# A minibinder against a Methylobacterium HPt domain-containing protein

Target, the HPt domain-containing protein (possibly a single domain of it): MVQDAPDRPAPPVYDSRTLEELEGIFGRTRLMDLLDRLKTEIGERLQAPVAERAALGQDAHTLLSVSGSLGFLDLSSRCSEVERACLQGADLTAPLAAARKSAATAVAAIRALQDRT

Starting minibinder, 94 residues: EEEFFAEFAKEVKKNSKVKEALEALLELVEYPEEKGSSISADDVIKYLKENLDDDEYSFVADLIKRRAFDNNSNGLDADDLLMIAAQFMYAARQ

A model of the two together, with the target as the first chain:
Amino acid sequence: MVQDAPDRPAPPVYDSRTLEELEGIFGRTRLMDLLDRLKTEIGERLQAPVAERAALGQDAHTLLSVSGSLGFLDLSSRCSEVERACLQGADLTAPLAAARKSAATAVAAIRALQDRT
Amino acid sequence: EEEFFAEFAKEVKKNSKVKEALEALLELVEYPEEKGSSISADDVIKYLKENLDDDEYSFVADLIKRRAFDNNSNGLDADDLLMIAAQFMYAARQ
Repeated sequence: MVQDAPDRPAPPVYDSRTLEELEGIFGRTRLMDLLDRLKTEIGERLQAPVAERAALGQDAHTLLSVSGSLGFLDLSSRCSEVERACLQGADLTAPLAAARKSAATAVAAIRALQDRT
Repeated sequence: EEEFFAEFAKEVKKNSKVKEALEALLELVEYPEEKGSSISADDVIKYLKENLDDDEYSFVADLIKRRAFDNNSNGLDADDLLMIAAQFMYAARQ
């Protein structure tokens, strides 16, 4: 097959080049600590039940920055959509579900990365 | 001065203030790692001001203040400081 499917391939869960760069600068131990911290922040800021829109918006803002910085660009993008919906008073159902799905995938990928130590 | 992260200089354009800020921040990571404790946002900011010329650190200061606020002003542990360093590197590449 010379040409692929009609849709673009799904974005990667994480950017391996970003993680390799961070490992080179911080060392593996510190990088693994950062990935642990991202899992914790996902749980506390995104997977927990929504108490208030404003709080979720602030948490989504933090997560988009943290996840982007670690190369989890799909999760970062979905958190940006959650923040925007919070700020605009829009329906949260779809953006929150998409962010939580991306987050579950990210957590699984983090566990796999940590198991390769 | 402390050792600094020569590898970071390869990834960020050679802006001396960005390099100095990252170096200073990563030096601070070692304190809570070794002591098993946290450091106040005010002390982090004071340290950065003493080791940097001026205005180009406002972004780092903002990251520090935001994370301290999220921690209910309980201070910043090693993981907080390391995350701030990663966020700073990401922003510097943008």

The site lies on target helices. It combines nonpolar residues (Leu22, Ile25, Phe26, Leu34, Val66, Leu70) with small ones (Ser65, Gly68, Ser69), three arginines (Arg30, Arg37, Arg45) and three acids (Glu21, Asp33, Glu41). The binder meets it mainly through helix 5, the preceding loop and helix 4.

All structures and outcomes here are computed predictions, and none has been measured. Each variant is made by mutating the template, the best binder so far, and replaces it only if predicted to be better.

## 1. E30K + L82D + Q87N

In the starting binder, Glu30 grazes target Arg30, Leu82 rests against target Phe26, Arg30 and Leu34, and Gln87 hydrogen-bonds to target Ser65. Under these three mutations, the interface is predicted to become far weaker.

The variant cannot be placed reliably on the target, so its contacts are unknown. Putting a carboxylate in a largely nonpolar contact is a plausible cost, but the three effects cannot be separated.

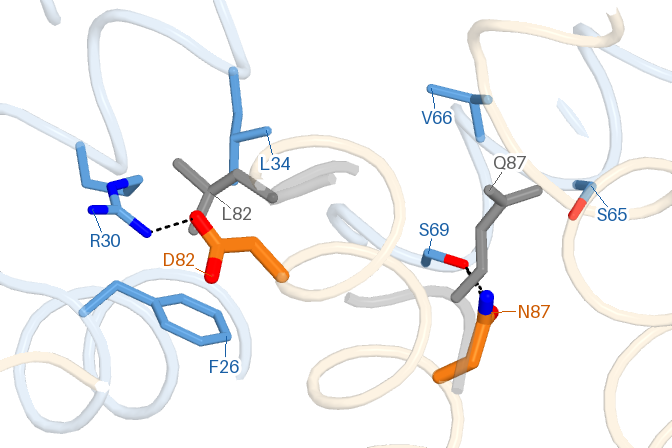
L82D and Q87N, with old side chains in gray, new ones in orange, and target Phe26, Arg30, Leu34, Ser65, Val66 and Ser69 in blue. These views use one predicted model apiece and draw its polar contacts as dashes; a bond that most other predictions lack is treated as absent in the text.

## 2. A9I

Ala9, in binder helix 1, makes no lasting contact with the target. In a word, the predicted effect of A9I is neutral, and alanine stays.

Ile9 does not engage the target either, which probably explains why the added nonpolar bulk earns nothing.

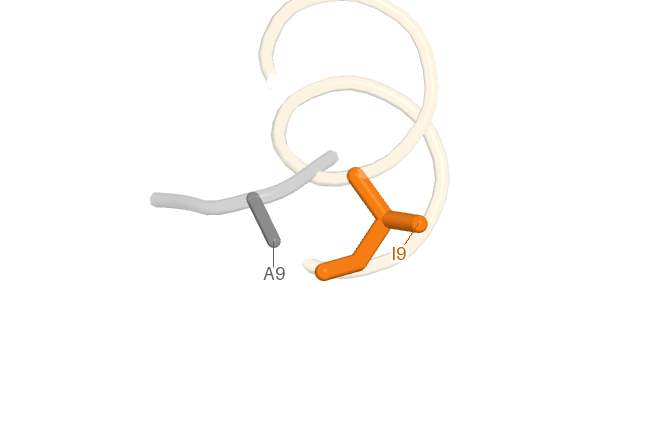
A9I, with no target residue near enough to draw.

## 3. D79V

Asp79, in binder helix 5, lies close to another negative charge, target Asp33. The binder with D79V is expected to bind far more avidly than the template, and takes its place.

Val79 lies against target Asp33, Leu34 and Arg37, although binder Met89 loses touch with target Phe26. The likely benefit is twofold: a repulsion disappears, and a compact nonpolar group covers the leucine and the hydrocarbon parts of its charged neighbours.

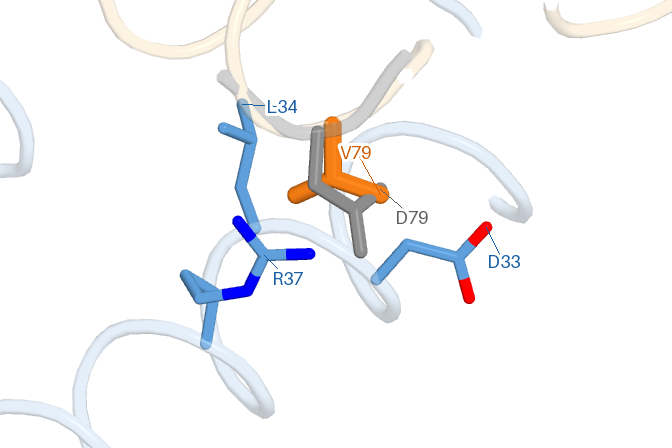
D79V beside target Asp33, Leu34 and Arg37.

## 4. V29Y + D70M + M89W

Binder Val29 (helix 2) brushes target Arg30, Asp70 (helix 4) forms a salt bridge with target Arg45, and Met89 (helix 5) touches target Leu22 and Ile25. With these mutations, the modelled binder holds the target less firmly.

Tyr29 finds no steady partner. Met70 trades the salt bridge for a backbone hydrogen bond to target Arg45 and packing against Arg45 and Thr62, while Trp89 keeps only target Ile25. Binder Tyr31 gains contacts, but binder Leu26 and Glu33 let go of target Phe26 and Arg30. The losses may outweigh the gains, though no single mutation can be blamed.

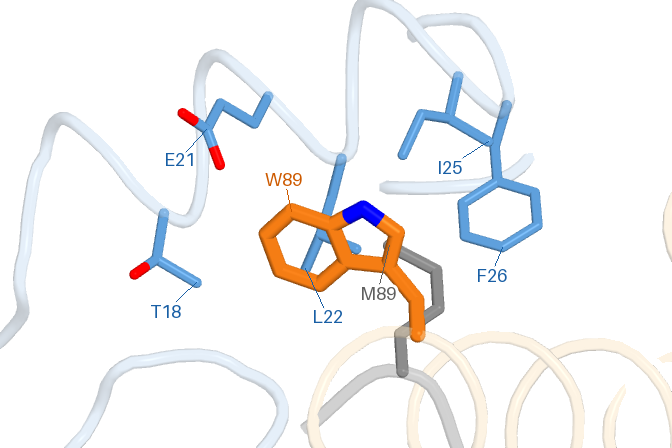
M89W with target Thr18, Glu21, Leu22, Ile25 and Phe26.

## 5. V79Y

Binder Val79 sits against target Asp33, Leu34 and Arg37. The V79Y variant loses a great deal of predicted affinity.

Of those partners, Tyr79 retains only Arg37. Binder Met83 also parts from that arginine, and binder Asp70 from target Arg45. The ring is probably too large for the space that valine fills, and new contacts from binder helix 1 do not compensate.

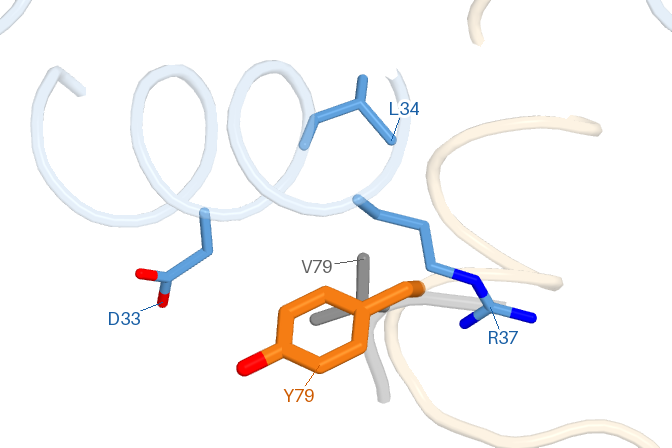
V79Y beside target Asp33, Leu34 and Arg37.

## 6. D70A + L82D + R93Q

Binder Asp70 and Arg93 form salt bridges with target Arg45 and Glu21 respectively, and Leu82 covers target Phe26, Arg30 and Leu34. Under this combination, the computed interface becomes much weaker.

Both bridges go: Ala70 makes a backbone hydrogen bond to target Arg45, and Gln93 hardly reaches target Glu21. Asp82 stays against target Phe26 and Leu34 and pairs with Arg30, which loses binder Glu33. Burying this charge may be costly, but the variant does not isolate it.

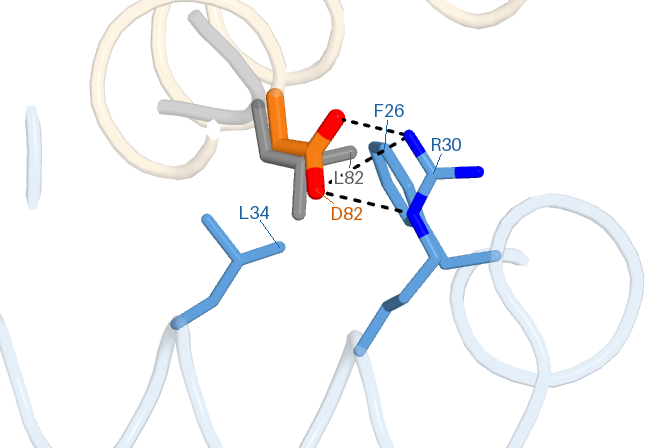
L82D with target Phe26, Arg30 and Leu34.

## 7. L82D

Here only binder Leu82 changes, in its seat on target Phe26, Arg30 and Leu34. In brief, the prediction for L82D is far worse.

The binder shifts on the target. Asp82 keeps target Phe26 and forms a salt bridge with Arg30 but loses Leu34, while binder Leu26 and Glu33 lose their holds on target Phe26 and Arg30. Aspartate resembles leucine in its branching but is expensive to strip of water, a price the new ion pair apparently cannot repay. This mutation alone could account for the outcome of variant 6.

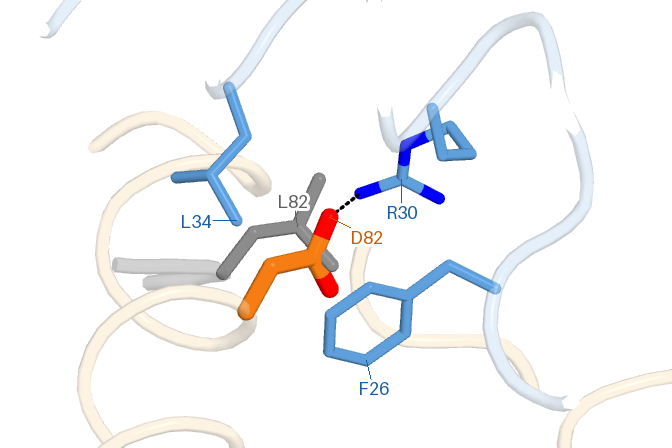
L82D beside target Phe26, Arg30 and Leu34.

## 8. V79W

Tryptophan replaces binder Val79, which contacts target Asp33, Leu34 and Arg37. The binder with V79W is expected to bind much less avidly than the template.

Trp79 reaches target Leu34 and Arg37 but not Asp33. As with tyrosine, binder Asp70 loses target Arg45 and binder Met83 loses target Arg37. The shared pattern suggests that a large ring here props neighbouring contacts apart.

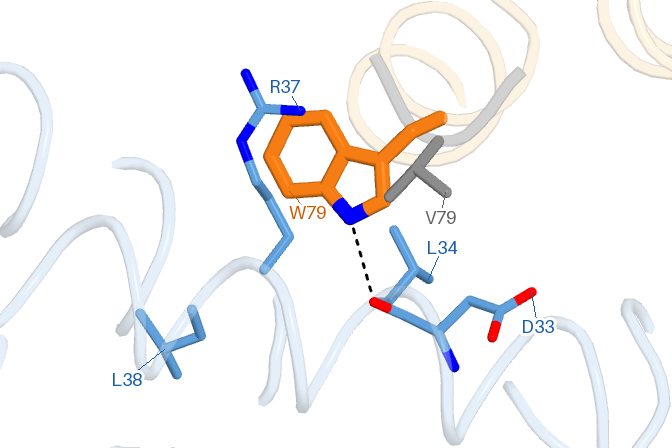
V79W with target Asp33, Leu34, Arg37 and Leu38.

## 9. A86F

Ala86, in binder helix 5, lightly touches target Phe26, Ser69 and Leu70. With A86F, the binder is predicted to hold the target less firmly.

Phe86 presses against target Leu22, Leu34, Ser69 and Leu70, with a backbone hydrogen bond to Ser69. However, the binder moves, and its Glu33, Met83 and Ala85 lose target Arg30, Leu70 and Phe26 respectively. The ring seems to win its own contacts at the expense of the overall fit.

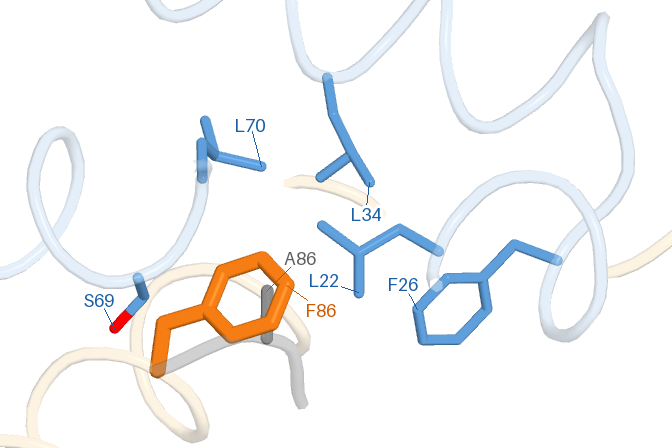
A86F among target Leu22, Phe26, Leu34, Ser69 and Leu70.

## 10. R93N

Arg93, at the end of binder helix 5, forms a salt bridge with target Glu21. The R93N variant roughly keeps its predicted affinity and is not adopted.

Asn93 has no stable contact with the target. The lost bridge thus appears to be worth little, as is common for ion pairs that must compete with water.

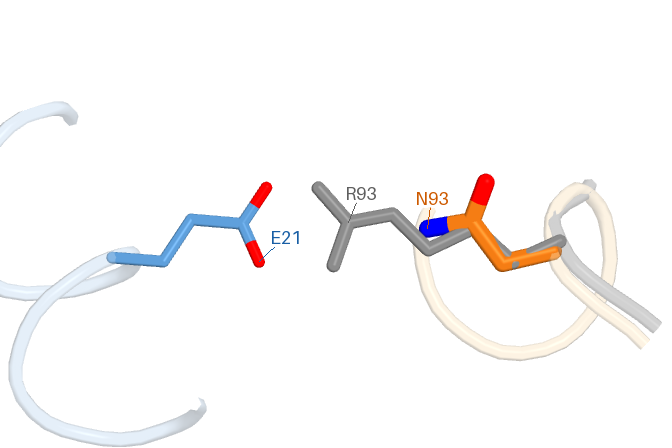
R93N near target Glu21.

## 11. D77F

Asp77, in the binder loop before helix 5, pairs with target Arg37. Under D77F, the interface is predicted to become far weaker.

No trustworthy arrangement of the complex emerges, so contacts cannot settle the cause. Phenylalanine cannot form the salt bridge, and it may also disturb the loop, since aspartates just ahead of a helix often stabilize its first turn.

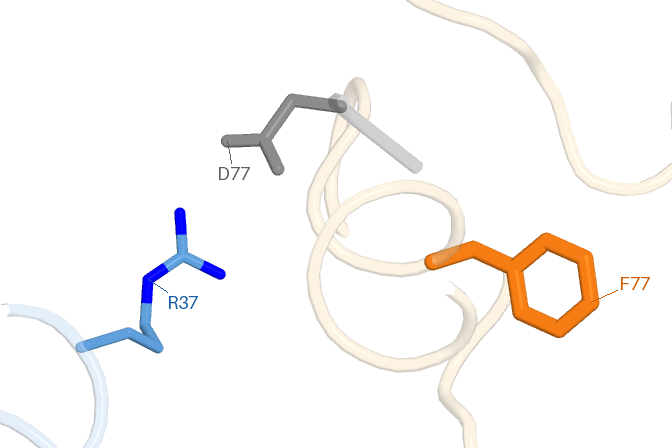
D77F laid onto the earlier design's pose, with target Arg37.

## 12. Q87T

Gln87, in binder helix 5, hydrogen-bonds to target Ser65. The short verdict on Q87T, as computed, is much worse.

Thr87 bonds to target Ser69 instead. Contacts appear elsewhere, including a hydrogen bond from binder Asp70 to target Thr62, so the size of the loss is not well explained. Glutamine's longer reach to Ser65 may matter, as may threonine's poorer tendency to form helix.

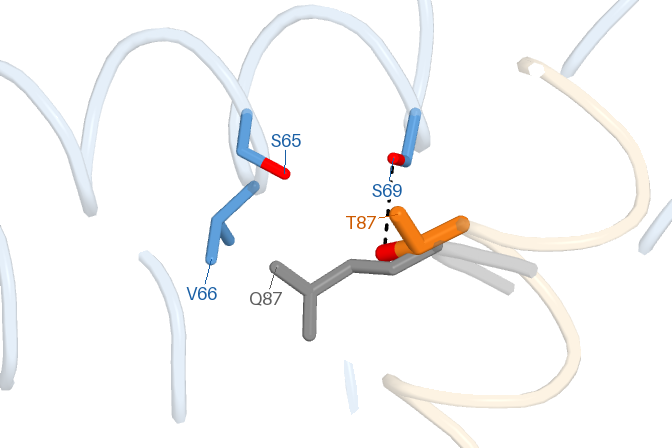
Q87T with target Ser65, Val66 and Ser69.

## 13. L82D + M83L + Q87P

On binder helix 5, Leu82 contacts target Phe26, Arg30 and Leu34, Met83 contacts target Leu34, Arg37, Val66 and Leu70, and Gln87 bonds to target Ser65. The triple mutant is expected to bind far less avidly than the template.

Its position on the target is uncertain. L82D is already damaging alone, and proline both removes the side-chain hydrogen bond and tends to break helices. The share of M83L cannot be judged here.

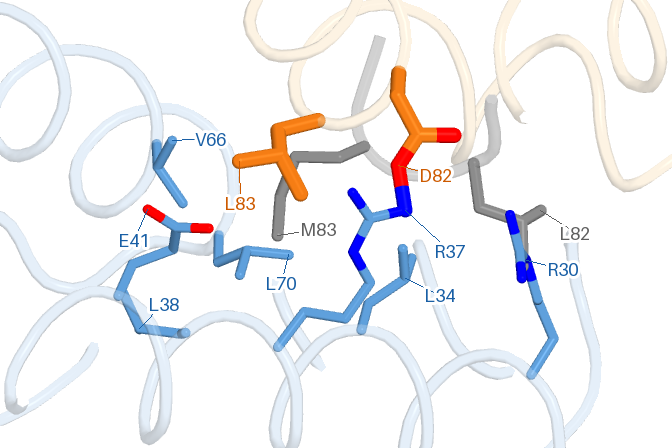
M83L and L82D with target Arg30, Leu34, Arg37, Leu38, Glu41, Val66 and Leu70.

## 14. L63A + V79E + M83L

Binder Leu63 (helix 4) has no regular target partner. Val79 touches target Asp33, Leu34 and Arg37, and Met83 touches target Leu34, Arg37, Val66 and Leu70. With all three mutated, the modelled binder holds the target much less firmly.

Ala63 remains out of contact, and Leu83 keeps only target Leu34 and Arg37. Glu79 pairs with target Arg37 but gives up Leu34 and restores a negative charge beside Asp33. That repulsion would fit variant 3, although lost packing at the interface or within the binder could also contribute.

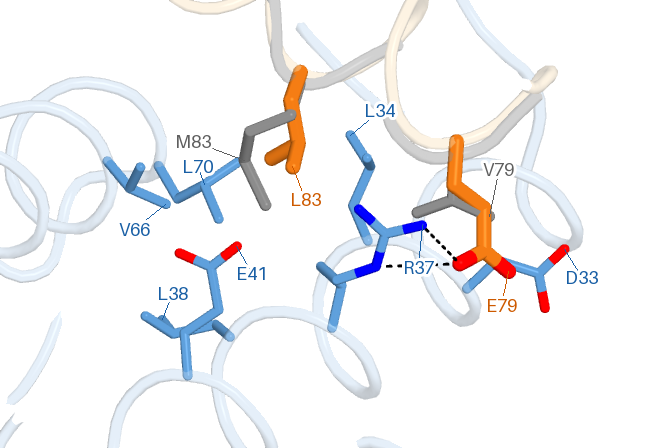
M83L and V79E with target Asp33, Leu34, Arg37, Leu38, Glu41, Val66 and Leu70.

## 15. E11K + E56V + D70A

In the template, Glu11 (helix 1) and Glu56 (helix 4) lack persistent target contacts, while Asp70 pairs with target Arg45. This variant gains predicted affinity and becomes the template.

Lys11 and Val56 also stay out of steady contact. Ala70 makes a backbone hydrogen bond to target Arg45 and nestles against Thr62, and binder Met89 picks up target Glu21 and Phe26. Alanine may allow closer seating, or removing three acids may improve the overall charge balance. No mutation can be credited individually.

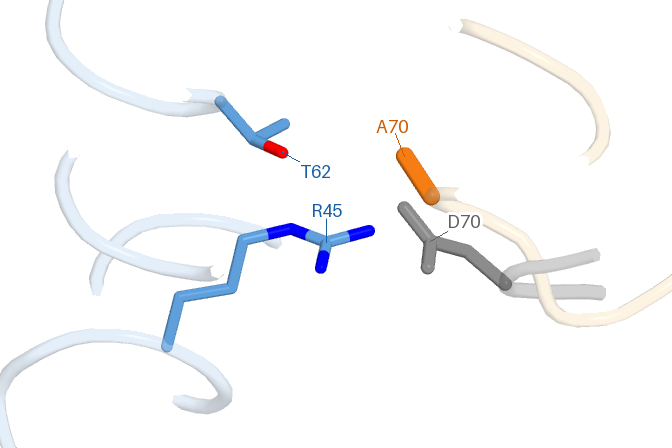
D70A beside target Arg45 and Thr62.

## 16. V12F

Val12, in binder helix 1, does not consistently touch the target. Under V12F, the predicted interface is neither appreciably stronger nor weaker, so valine stays.

Phe12 finds no target partner either. Binder Ala70 loses its contact with target Thr62, which suggests that this contact alone counts for little.

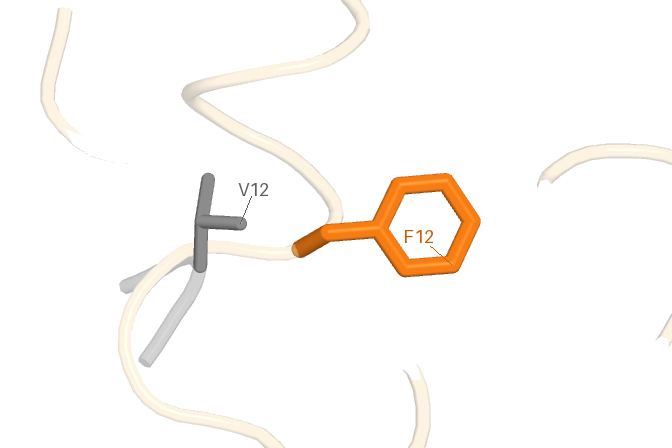
V12F, with no target residue close enough to show.

## 17. M83L

Binder Met83 now lies against target Leu34, Arg37 and Val66. In a word, the computed effect of M83L is neutral, and methionine is retained.

Leu83 keeps target Leu34 and Val66 but not Arg37, while binder Phe4 and Phe8 gain target Glu21 and Ile25. A similarly sized nonpolar residue seems adequate, which points toward the other mutations in variants 13 and 14, though their template differs.

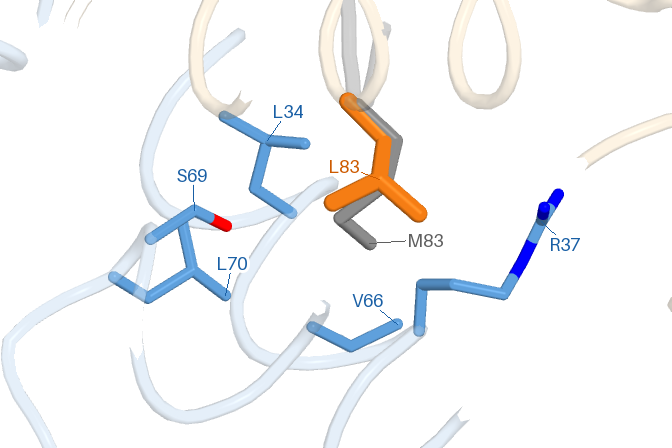
M83L with target Leu34, Arg37, Val66, Ser69 and Leu70.

## 18. L82D

In the current template, Leu82 still covers target Phe26, Arg30 and Leu34. The binder with L82D is expected to bind less avidly than this template.

Asp82 touches target Phe26 and Leu34 and pairs with Arg30, which again loses binder Glu33. Binder Ala86 and Met89 both lose target Phe26. The penalty is milder than in variant 7, but the likely cause is the same: one salt bridge merely replaces another while nonpolar packing suffers.

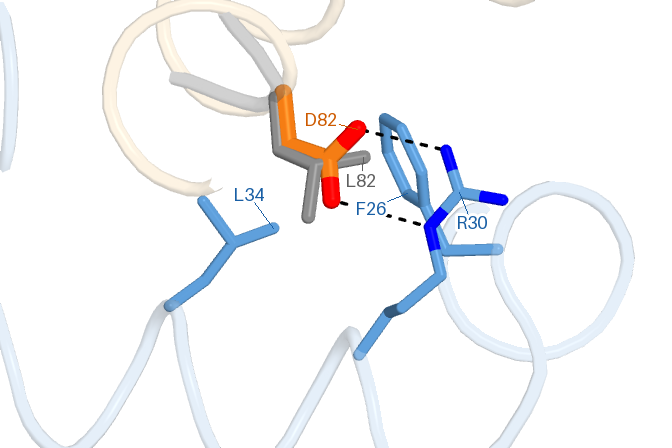
L82D against target Phe26, Arg30 and Leu34.

## What the target asks of a binder

The best design is variant 15, which carries E11K + E56V + D70A + D79V relative to the start. It is predicted to bind far better than the starting design, with a confidently modelled interface.

Final sequence: EEEFFAEFAKKVKKNSKVKEALEALLELVEYPEEKGSSISADDVIKYLKENLDDDVYSFVADLIKRRAFANNSNGLDAVDLLMIAAQFMYAARQ

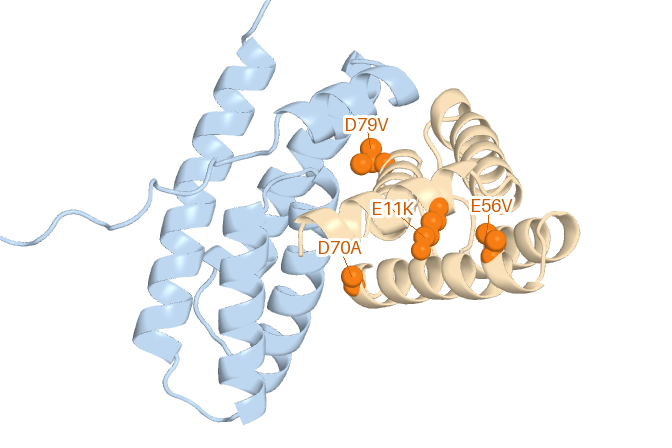
The whole final complex, with the target in pale blue, the binder in pale orange and side chains that differ from the start as orange spheres.

The predictions favor a helix that presents closely fitted nonpolar side chains to target Phe26, Leu34 and Val66. Binder position 79 does best with compact valine, the only single mutation to bring a gain. Position 82 prefers leucine to aspartate, 83 accepts methionine or leucine, and 86 prefers alanine to phenylalanine. Binder Leu26, Ala85, Met89 and Tyr90 extend the packing, though none is tested alone.

Among polar contacts, the predictions favor keeping binder Asp77 opposite target Arg37 and binder Gln87 opposite target Ser65. The salt bridge from binder Arg93 appears dispensable, and that from Asp70 can go, at least alongside E11K + E56V. Extra bulk at binder positions 9 and 12 brings no predicted benefit.

The changes to avoid, on these predictions, are acids at binder positions 79 and 82, even where they can pair with a target arginine, and aromatic rings at 79 and 86, where added size appears to unseat neighbouring contacts.